# Mutating an antibody Fv against a Cro/CI family regulator

The target was a Cro/CI family transcriptional regulator from Pseudomonadota, or possibly one domain of it. Its binding site spanned several helices, adjoining loops and the C-terminal tail. All structures and binding effects described here were computed, not measured.

Target sequence: MNEAINSAATAAGGQSALARLLGIKPPTVNQWVKGTRAVPARFCPDIEAATGVPCEELRPDVNWAVLRGGRGVGHD

Starting Fv: VH: QVQLQESGPGLVKPSQTLSLTCSFSGFSLSSKYTVWGWIRQPSGKGLEWLAYIQYVDTKVYNPSLKSRLTISKDTSKNQVSLKITSVTAADTAVYFCARGGGNTAHYWGQGTLVTVSS VL: DIQMTQSTSSLSASVGDRVTITCRASQRISKMLAWYQQKPGKAVKLLIYYASTLQSGVPSRFSGSGSGTDYTLTISSLQQEDFATYFCQQNYNQPWTFGQGTKLEIK

Computed backbone of the complex, before any changes:
């Protein structure tokens, strides 16, 4: 179980709700929550913008330092 | 620079409809994950969120007030509006609009006082 | 609905003090907890989200911690501009709810 993405799904209103926000199918989100597939790095900024769960929690193996120069909740 | 400004009637008589408008600059309603919301603070009391709306037109209302609330957005005017029907003295408060992401409120307006009185 | 409780309604402190403000949720919220600062005459400011992630532009003397139901905001060395009211908010389940606030006053 990937707790960070599970928390993101809960905050979005469920796995299906998160999938709709991201423009993807619900089984894909379920695979992320179960841990059978990693959350792709390209989705992490969108997930953080939608749910408040940080990129560092979703993909701790990725260097997010460049993103932190101006990204976060509430930014355009 | 992001700025939000509430506009409201100041004084509303009981049983009438309270209408509030939030005008904003420095950004667009079309941001995909933007959440726009209304929060109030009655005198000497805590904060109470009322409603919020997302770009994809998802609307969420505080369940205790849901039957009296309507939130809407007008992207061509850069405005978000809230209506509260059948007001009573309990609706007297400072009303804030807010913009956020990640289900948090990052930018808040200065607030507008609405008094419900005969 | 998830109730957020800030058991202390006001605190007195001096510039330079270390201050801790607490917030308790009525159920586990998986670190989906934000802190806000409200000053008279100023717009409310988001300080921290996801329990411990500092919002861009917020001074590093602010930090957050906690898990489960118990969360804290810490100011490591209080500055004159930090006297304000602080609110917690959960964003785990709708409706998103606030604590009643903790007012930080000059001693």
């Amino acid at each position: 179980m990937n707790e960070a993405i599970n928390s993101a799904a809960t905050a979005a209103g469920g796995q299906s709700a998160l999938a709709r926000l991201l423009g993807i199918k619900p089984p894909t989100v379920n695979q992320w929550v179960k841990g059978t597939r990693a959350v792709p790095a390209r989705f992490c900024p969108d997930i953080e913008a939608a749910t408040g769960v940080p990129c560092e929690e979703l993909r701790p193996d990725v260097n997010w330092a460049v993103l932190r120069g101006g990204r976060g909740v509430g930014h355009d | 620079q992001v700025q939000l400004q509430e506009s409201g009637p100041g004084l509303v008589k009981p049983s009438q409809t309270l209408s509030l408008t939030c005008s904003f600059s420095g950004f667009s309603l079309s941001s995909k994950y933007t959440v726009w919301g209304w929060i109030r603070q009655p005198s000497g009391k805590g904060l109470e969120w009322l409603a919020y709306i997302q770009y994809v037109d998802t609307k969420v209302y505080n369940p205790s007030l849901k039957s009296r609330l309507t939130i809407s957005k007008d992207t061509s005017k850069n405005q978000v509006s809230l209506k509260i029907t059948s007001v009573t003295a309990a609706d007297t408060a400072v009303y804030f609009c807010a913009r956020g992401g990640g289900n948090t409120a990052h930018y808040w307006g200065q607030g507008t006082l609405v008094t419900v009185s005969s | 609905d998830i109730q957020m409780t800030q058991s202390t309604s006001s605190l007195s402190a001096s510039v330079g003090d270390r201050v801790t403000i607490t917030c308790r949720a009525s159920q586990r919220i998986s670190k989906m907890l934000a802190w806000y600062q409200q000053k008279p005459g100023k717009a409310v400011k988001l300080l921290i989200y996801y329990a411990s992630t500092l919002q861009s532009g917020v001074p590093s003397r602010f930090s957050g911690s906690g898990s489960g139901t118990d969360y804290t905001l810490t100011i490591s060395s209080l500055q004159q501009e930090d006297f304000a009211t602080y609110f917690c908010q959960q964003n785990y389940n709708q409706p998103w709810t606030f604590g009643q606030g903790t007012k930080l006053e000059i001693k």

Binder residues carry H: or L: for the heavy or light chain, each numbered sequentially; target residues have no prefix. Initially, the heavy chain contacted Ala11, Leu21, the helix around Ala49 and the tail, while the light chain lay mainly along Glu48 to Glu57. Each candidate was built from and compared with the template, the best design so far.

## H:Gly102 to Leu

H:Gly102, in CDR-H3, shared a backbone hydrogen bond with Ala49. For this binder, leucine here was predicted to hinder binding. The candidate could not be placed reliably, perhaps because this close approach left little room for a side chain.

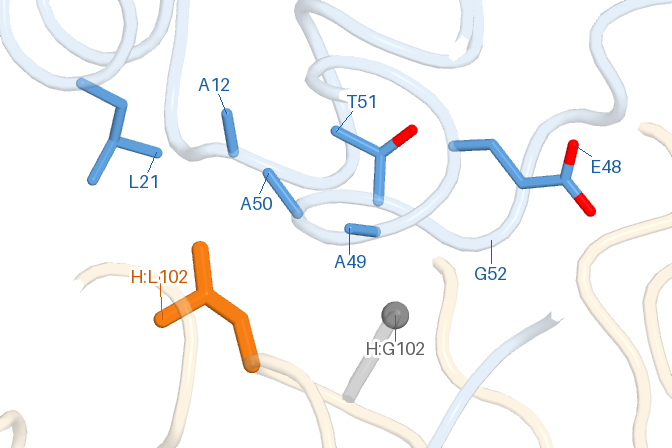
H:Gly102 to Leu overlaid on the template pose near Ala49, with the old residue gray, the new orange and target residues blue. The close-ups each come from a single predicted structure, whose polar contacts are dashed; only those that persist from model to model count as bonds in the text.

## L:Tyr92 to Asn

L:Tyr92, in CDR-L3, rested against Thr10. With asparagine, predicted affinity was essentially neither raised nor lowered, and the template stood. Asparagine only grazed Thr10 and Ala11, while H:Tyr33 gained contact with Leu22, suggesting that the lost ring was dispensable.

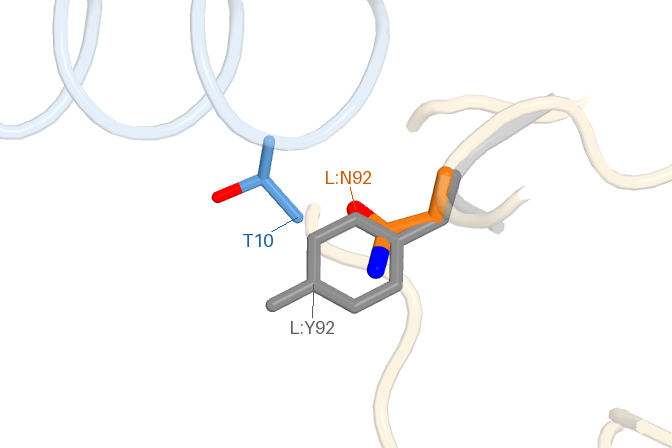
L:Tyr92 to Asn beside Thr10.

## L:Tyr50 to Ile

L:Tyr50, in CDR-L2, lay across Val53, Pro54 and Glu57. Introduced into the template, isoleucine produced a large loss in predicted binding. No dependable pose emerged; a short, branched side chain probably could not cover the same surface as the ring.

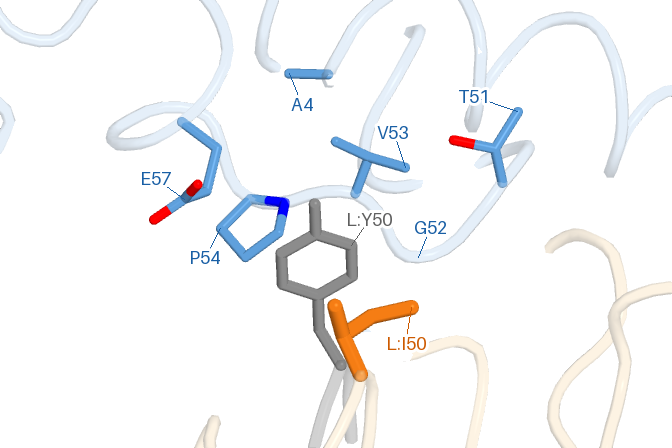
L:Tyr50 to Ile overlaid on the template pose near Val53, Pro54 and Glu57.

## L:Thr53 to Lys

L:Thr53, also in CDR-L2, contacted Pro54. The lysine variant was predicted to bind better and became the template. Lysine still touched Pro54, and although L:Tyr49 lost its hydrogen bond to Glu48, H:Tyr55 and H:Val56 gained hydrogen bonds with Leu21 and Arg20, respectively. These distant changes suggested that the Fv had settled differently on the target.

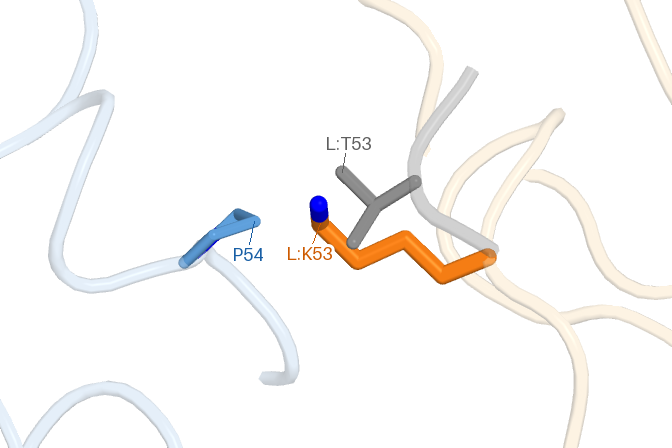
L:Thr53 to Lys beside Pro54.

## L:Met32 to Arg

L:Met32, in CDR-L1, nestled against Ser7, Ala11 and Val53. Arginine was predicted to hinder binding severely. Its placement was uncertain, but a long, charged side chain plausibly suited this largely nonpolar patch poorly.

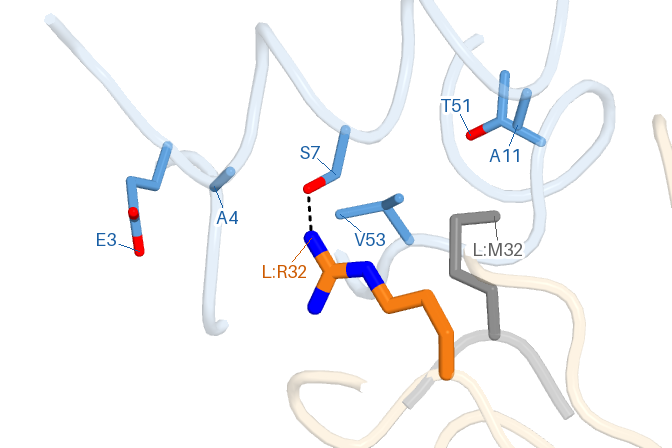
L:Met32 to Arg near Ser7, Ala11 and Val53.

## H:Gly102 to Asp

Aspartate replaced the glycine bonded to the Ala49 backbone. Relative to the template, predicted affinity was lowered. The bond survived, and aspartate added contacts with Thr51 and Gly52 and a hydrogen bond to His75. Burying a charge near Glu48, or losing glycine's flexibility, may have outweighed them.

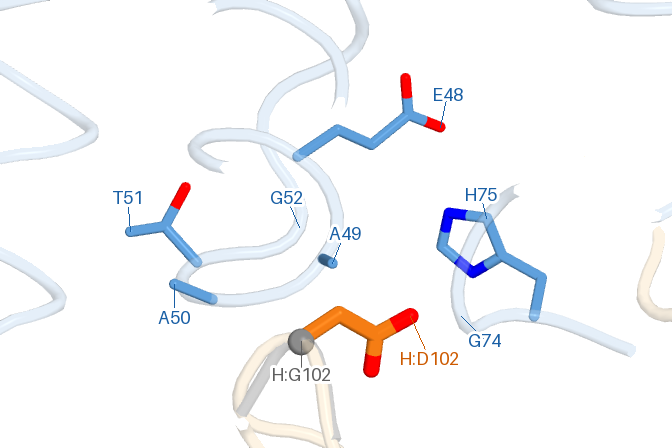
H:Gly102 to Asp among Glu48, Ala49, Gly52 and His75.

## L:Ser30 to Asn

L:Ser30, in CDR-L1, only brushed Ser7. Asparagine produced no appreciable change in predicted binding and was not retained. It hydrogen-bonded to Glu3 and Ser7, but these bonds may merely have replaced those made with water.

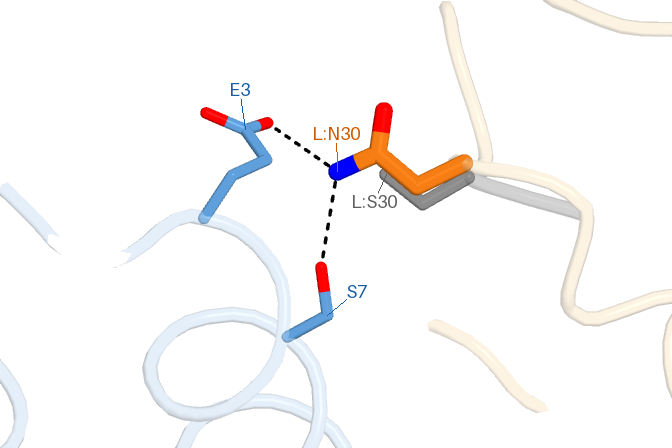
L:Ser30 to Asn beside Glu3 and Ser7.

## H:Gly101 to Arg

H:Gly101, in CDR-H3, made marginal contact with Ala49. The arginine variant, with better predicted binding, was kept as the template. Its side chain reached Asp76, and positive charge probably suited this acidic end of the tail, although no salt bridge was seen.

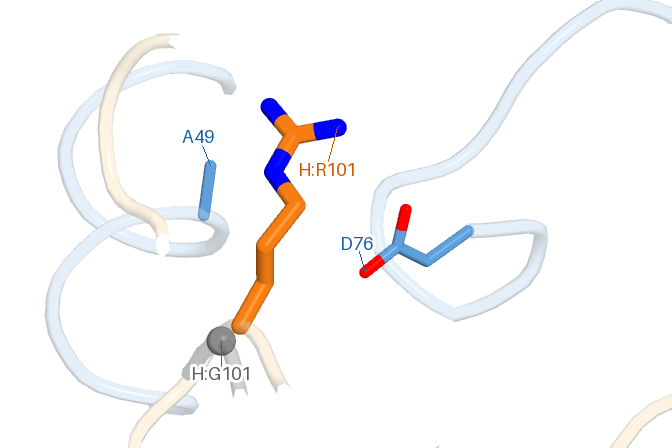
H:Gly101 to Arg with Ala49 and Asp76.

## H:Trp36 to Glu, L:Met32 to Gln, L:Tyr49 to Arg, L:Tyr92 to His

Neither H:Trp36 in CDR-H1 nor the framework residue L:Tyr49 now touched the target consistently. L:Met32 contacted Ser7, Ala11 and Val53, while L:Tyr92 contacted Ser7 and Thr10 and shared a backbone hydrogen bond with Ala11. Together, the four mutations were predicted to help binding, and all were carried forward.

L:Gln32 hydrogen-bonded to the side chain and backbone of Ser7. L:Arg49 formed a salt bridge with Glu48 and lay against Gly74, though near the similarly charged Arg68. L:His92 kept the backbone bond, and H:Glu36 made no stable contact. The new polar pairings were a likely source of the gain, but no mutation could be credited individually.

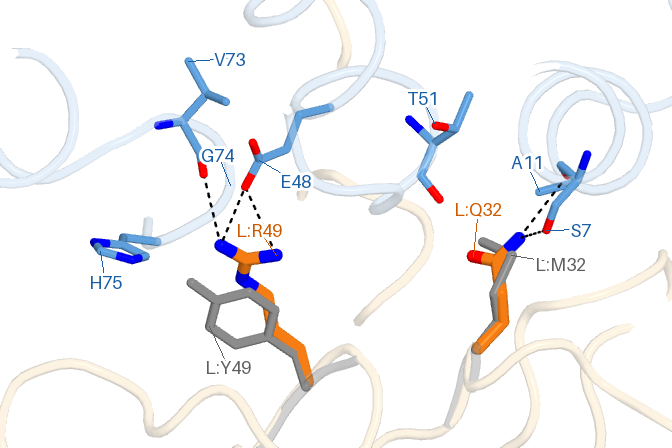
L:Met32 to Gln and L:Tyr49 to Arg with Ser7, Glu48 and Gly74.

## H:Lys59 to Thr, L:Arg49 to Tyr, L:Lys53 to Thr, L:His92 to Tyr

H:Lys59, in CDR-H2, had no persistent contact; L:Arg49, L:Lys53 and L:His92 engaged Glu48, Pro54 and Ala11, respectively. The combination lowered predicted affinity. L:Tyr49 touched Val73 without replacing the salt bridge, and L:Thr53 disengaged from Pro54. These losses apparently outweighed new contacts from L:Tyr92 to Thr10 and H:Arg101 to His75.

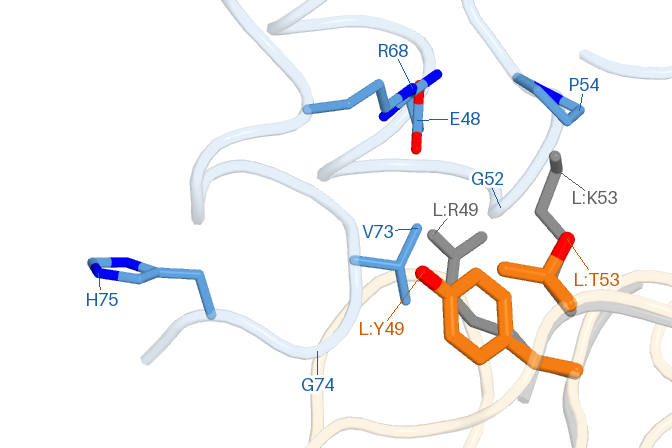
L:Arg49 to Tyr and L:Lys53 to Thr near Glu48, Pro54 and Val73.

## H:Thr58 to Glu, H:His106 to Tyr, L:Gln32 to Arg, L:Arg49 to Tyr

Hydrogen bonds joined H:Thr58 (CDR-H2) to Arg20, H:His106 (CDR-H3) to the Gly74 backbone and L:Gln32 to Ser7, while L:Arg49 paired with Glu48. The mutations produced a large loss in computed binding. H:Glu58 gained a salt bridge with Arg20, but the Glu48 bridge and the bonds to the Gly74 and Ser7 backbones disappeared, and L:Tyr50 left Val53. The damage was possibly cumulative.

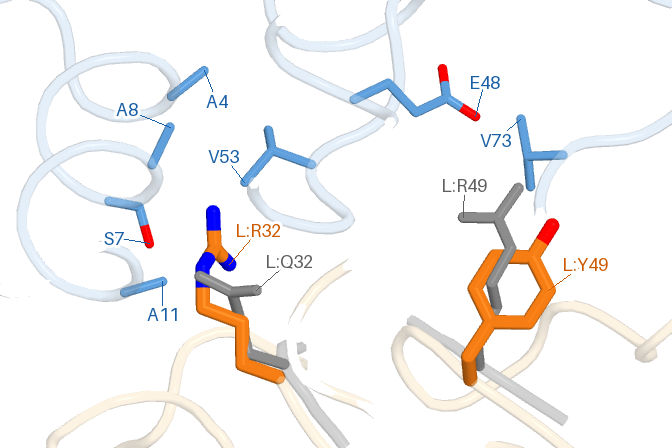
L:Gln32 to Arg and L:Arg49 to Tyr with Ser7, Glu48 and Val73.

## H:Lys32 to Leu, H:Arg101 to Gln, L:Ser30 to Asp, L:His92 to Tyr

H:Lys32, in CDR-H1, lacked a stable contact, H:Arg101 by now only grazed Ala49, L:Ser30 brushed Ser7, and L:His92 bonded to Ala11. This variant was dropped, with far worse predicted binding. L:Asp30 hydrogen-bonded to Ser7, but the Ala11 bond vanished and CDR-H2 lost contacts with Arg20 and Leu21. Making the binder more negative beside an acidic site may also have contributed.

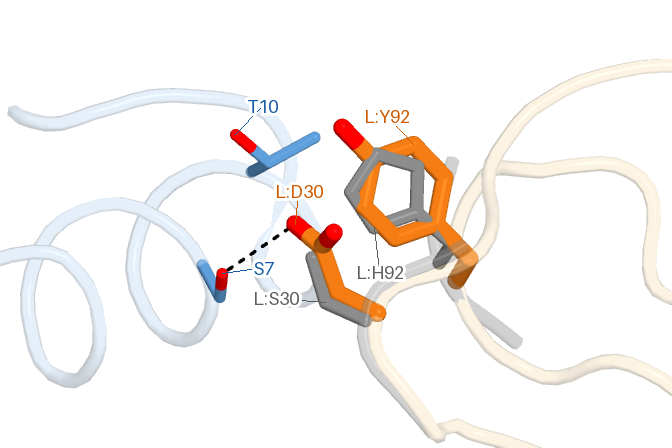
L:His92 to Tyr and L:Ser30 to Asp beside Ser7 and Thr10.

## L:Tyr50 to Met

L:Tyr50 still covered Val53, Pro54 and Glu57. Methionine was predicted to hinder binding. It touched Gly52 and Pro54 but neither Val53 nor Glu57, and L:His92 lost its bond to Ala11. Hydrophobicity alone seemed insufficient to replace the ring.

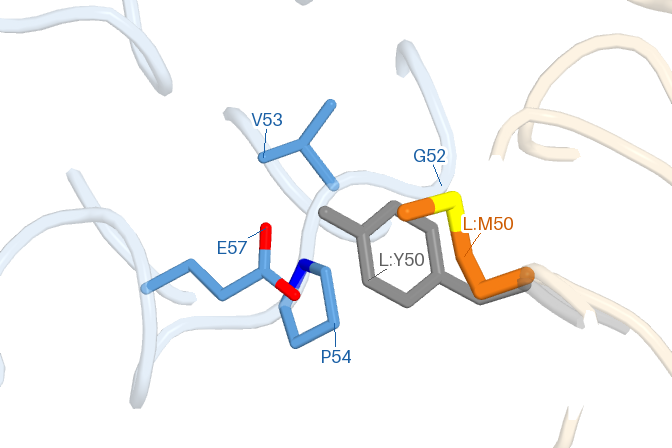
L:Tyr50 to Met with Gly52, Val53, Pro54 and Glu57.

## H:Tyr33 to Lys, H:Arg101 to Gln, L:Tyr50 to Asn, L:Gln94 to Asn

H:Tyr33, in CDR-H1, hydrogen-bonded to Asp46 and covered Ala49 and Ala50, while L:Tyr50 occupied the Pro54 patch. H:Arg101 skimmed Ala49, and L:Gln94, in CDR-L3, skimmed Ala11 to Gly13. With all four mutated, predicted affinity fell sharply. No reliable complex was obtained, plausibly because both aromatic contacts were removed at once.

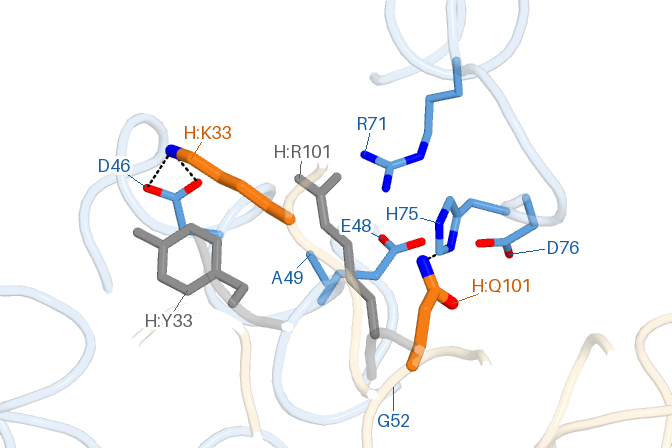
H:Arg101 to Gln and H:Tyr33 to Lys near Asp46, Ala49 and Asp76.

## H:Gly102 to Phe, H:Asn103 to Asp, L:Ser30 to Glu, L:Tyr50 to Val

In CDR-H3, H:Gly102 and H:Asn103 bonded to the backbones of Ala49 and Ala11, respectively; L:Ser30 bordered Ser7, and L:Tyr50 covered the Pro54 patch. The mutations produced a large loss in predicted binding. The pose was unresolved, though earlier substitutions at H:Gly102 and L:Tyr50 made both positions likely contributors.

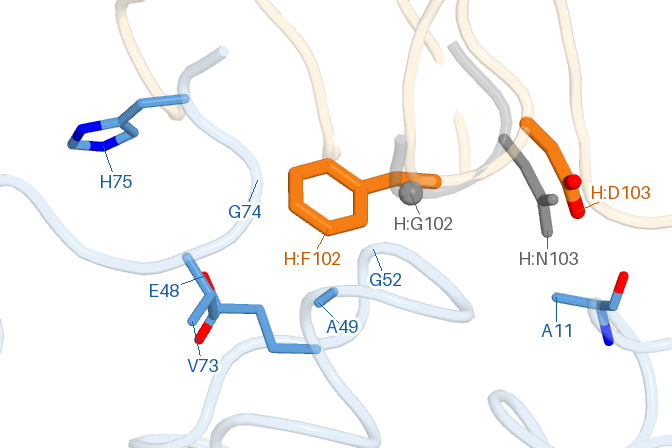
H:Gly102 to Phe and H:Asn103 to Asp overlaid on the template pose near Ala11, Glu48 and Ala49.

## H:Tyr33 to Phe, L:Arg49 to Tyr, L:Lys53 to Thr, L:Gln94 to Leu

H:Tyr33 bonded to Asp46, L:Arg49 paired with Glu48, L:Lys53 touched Pro54, and L:Gln94 lay loosely beside Ala12. The variant was predicted to bind worse and was discarded. Phenylalanine preserved the packing without the hydrogen bond, while none of the new light-chain residues held a contact. Losing the Glu48 and Pro54 interactions again offered a plausible explanation.

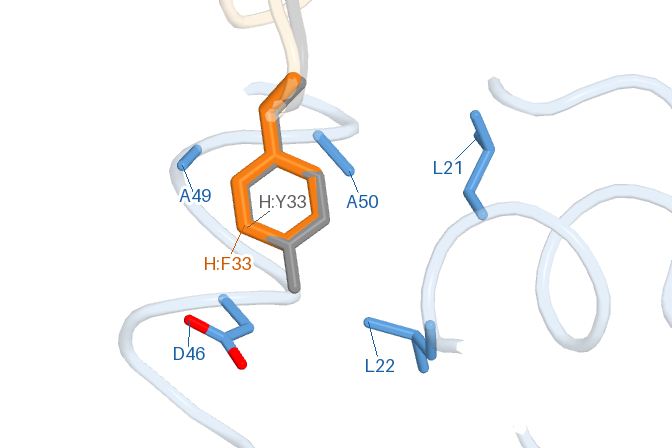
H:Tyr33 to Phe among Leu21, Asp46, Ala49 and Ala50.

## H:Tyr33 to Met

Methionine replaced the tyrosine lying against Asp46, Ala49 and Ala50. The mutation was predicted to be roughly binding-neutral and was not adopted. Methionine kept that packing and reached Leu21, while H:Lys32 formed a salt bridge with Asp46, perhaps compensating for the lost hydrogen bond.

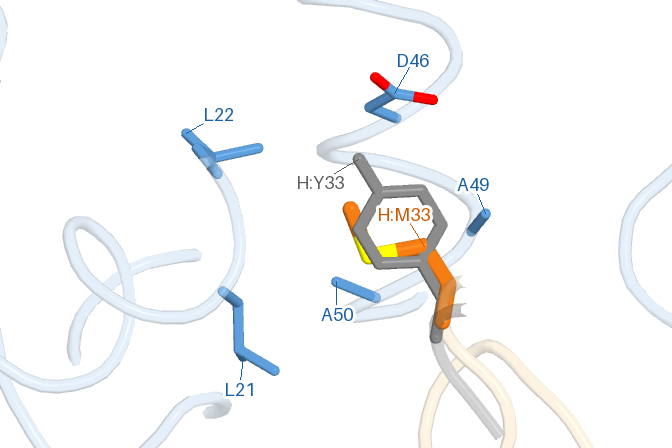
H:Tyr33 to Met among Leu21, Asp46, Ala49 and Ala50.

## The resulting design

The best design combined H:Trp36 to Glu, H:Gly101 to Arg, L:Met32 to Gln, L:Tyr49 to Arg, L:Thr53 to Lys and L:Tyr92 to His. It was predicted to bind far better than the starting Fv, through a confidently modelled interface.

Final Fv: VH: QVQLQESGPGLVKPSQTLSLTCSFSGFSLSSKYTVEGWIRQPSGKGLEWLAYIQYVDTKVYNPSLKSRLTISKDTSKNQVSLKITSVTAADTAVYFCARGRGNTAHYWGQGTLVTVSS VL: DIQMTQSTSSLSASVGDRVTITCRASQRISKQLAWYQQKPGKAVKLLIRYASKLQSGVPSRFSGSGSGTDYTLTISSLQQEDFATYFCQQNHNQPWTFGQGTKLEIK

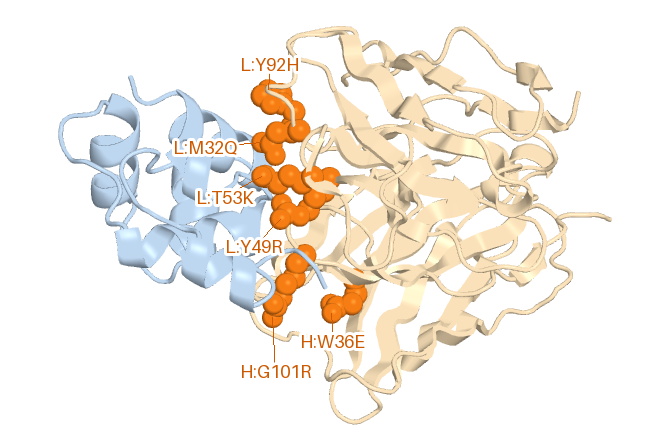
The final complex, with the target pale blue, the binder pale orange and mutated side chains as orange spheres.

## What the predictions favored

The predictions favored tyrosine at L:50 across Val53, Pro54 and Glu57, and glycine at H:102 against the Ala49 backbone. H:33 appeared to need a sizeable hydrophobic side chain over Ala49 and Ala50, with tyrosine and methionine serving similarly. Around these, CDR-H2 held Arg20 and Leu21, while H:Asn103 and H:His106 bonded to the target backbone.

Lysine at L:53 and arginine at H:101 each improved predicted binding, although the latter's Asp76 contact did not persist. Arginine at L:49 facing Glu48 and glutamine at L:32 facing Ser7 were favored as part of a group.

The predictions argued against aliphatic replacements at L:50, added side chains at H:102, arginine at L:32 and combinations that stripped positive charge. Extra hydrogen bonds at the rim, as at L:30, brought no predicted benefit by themselves.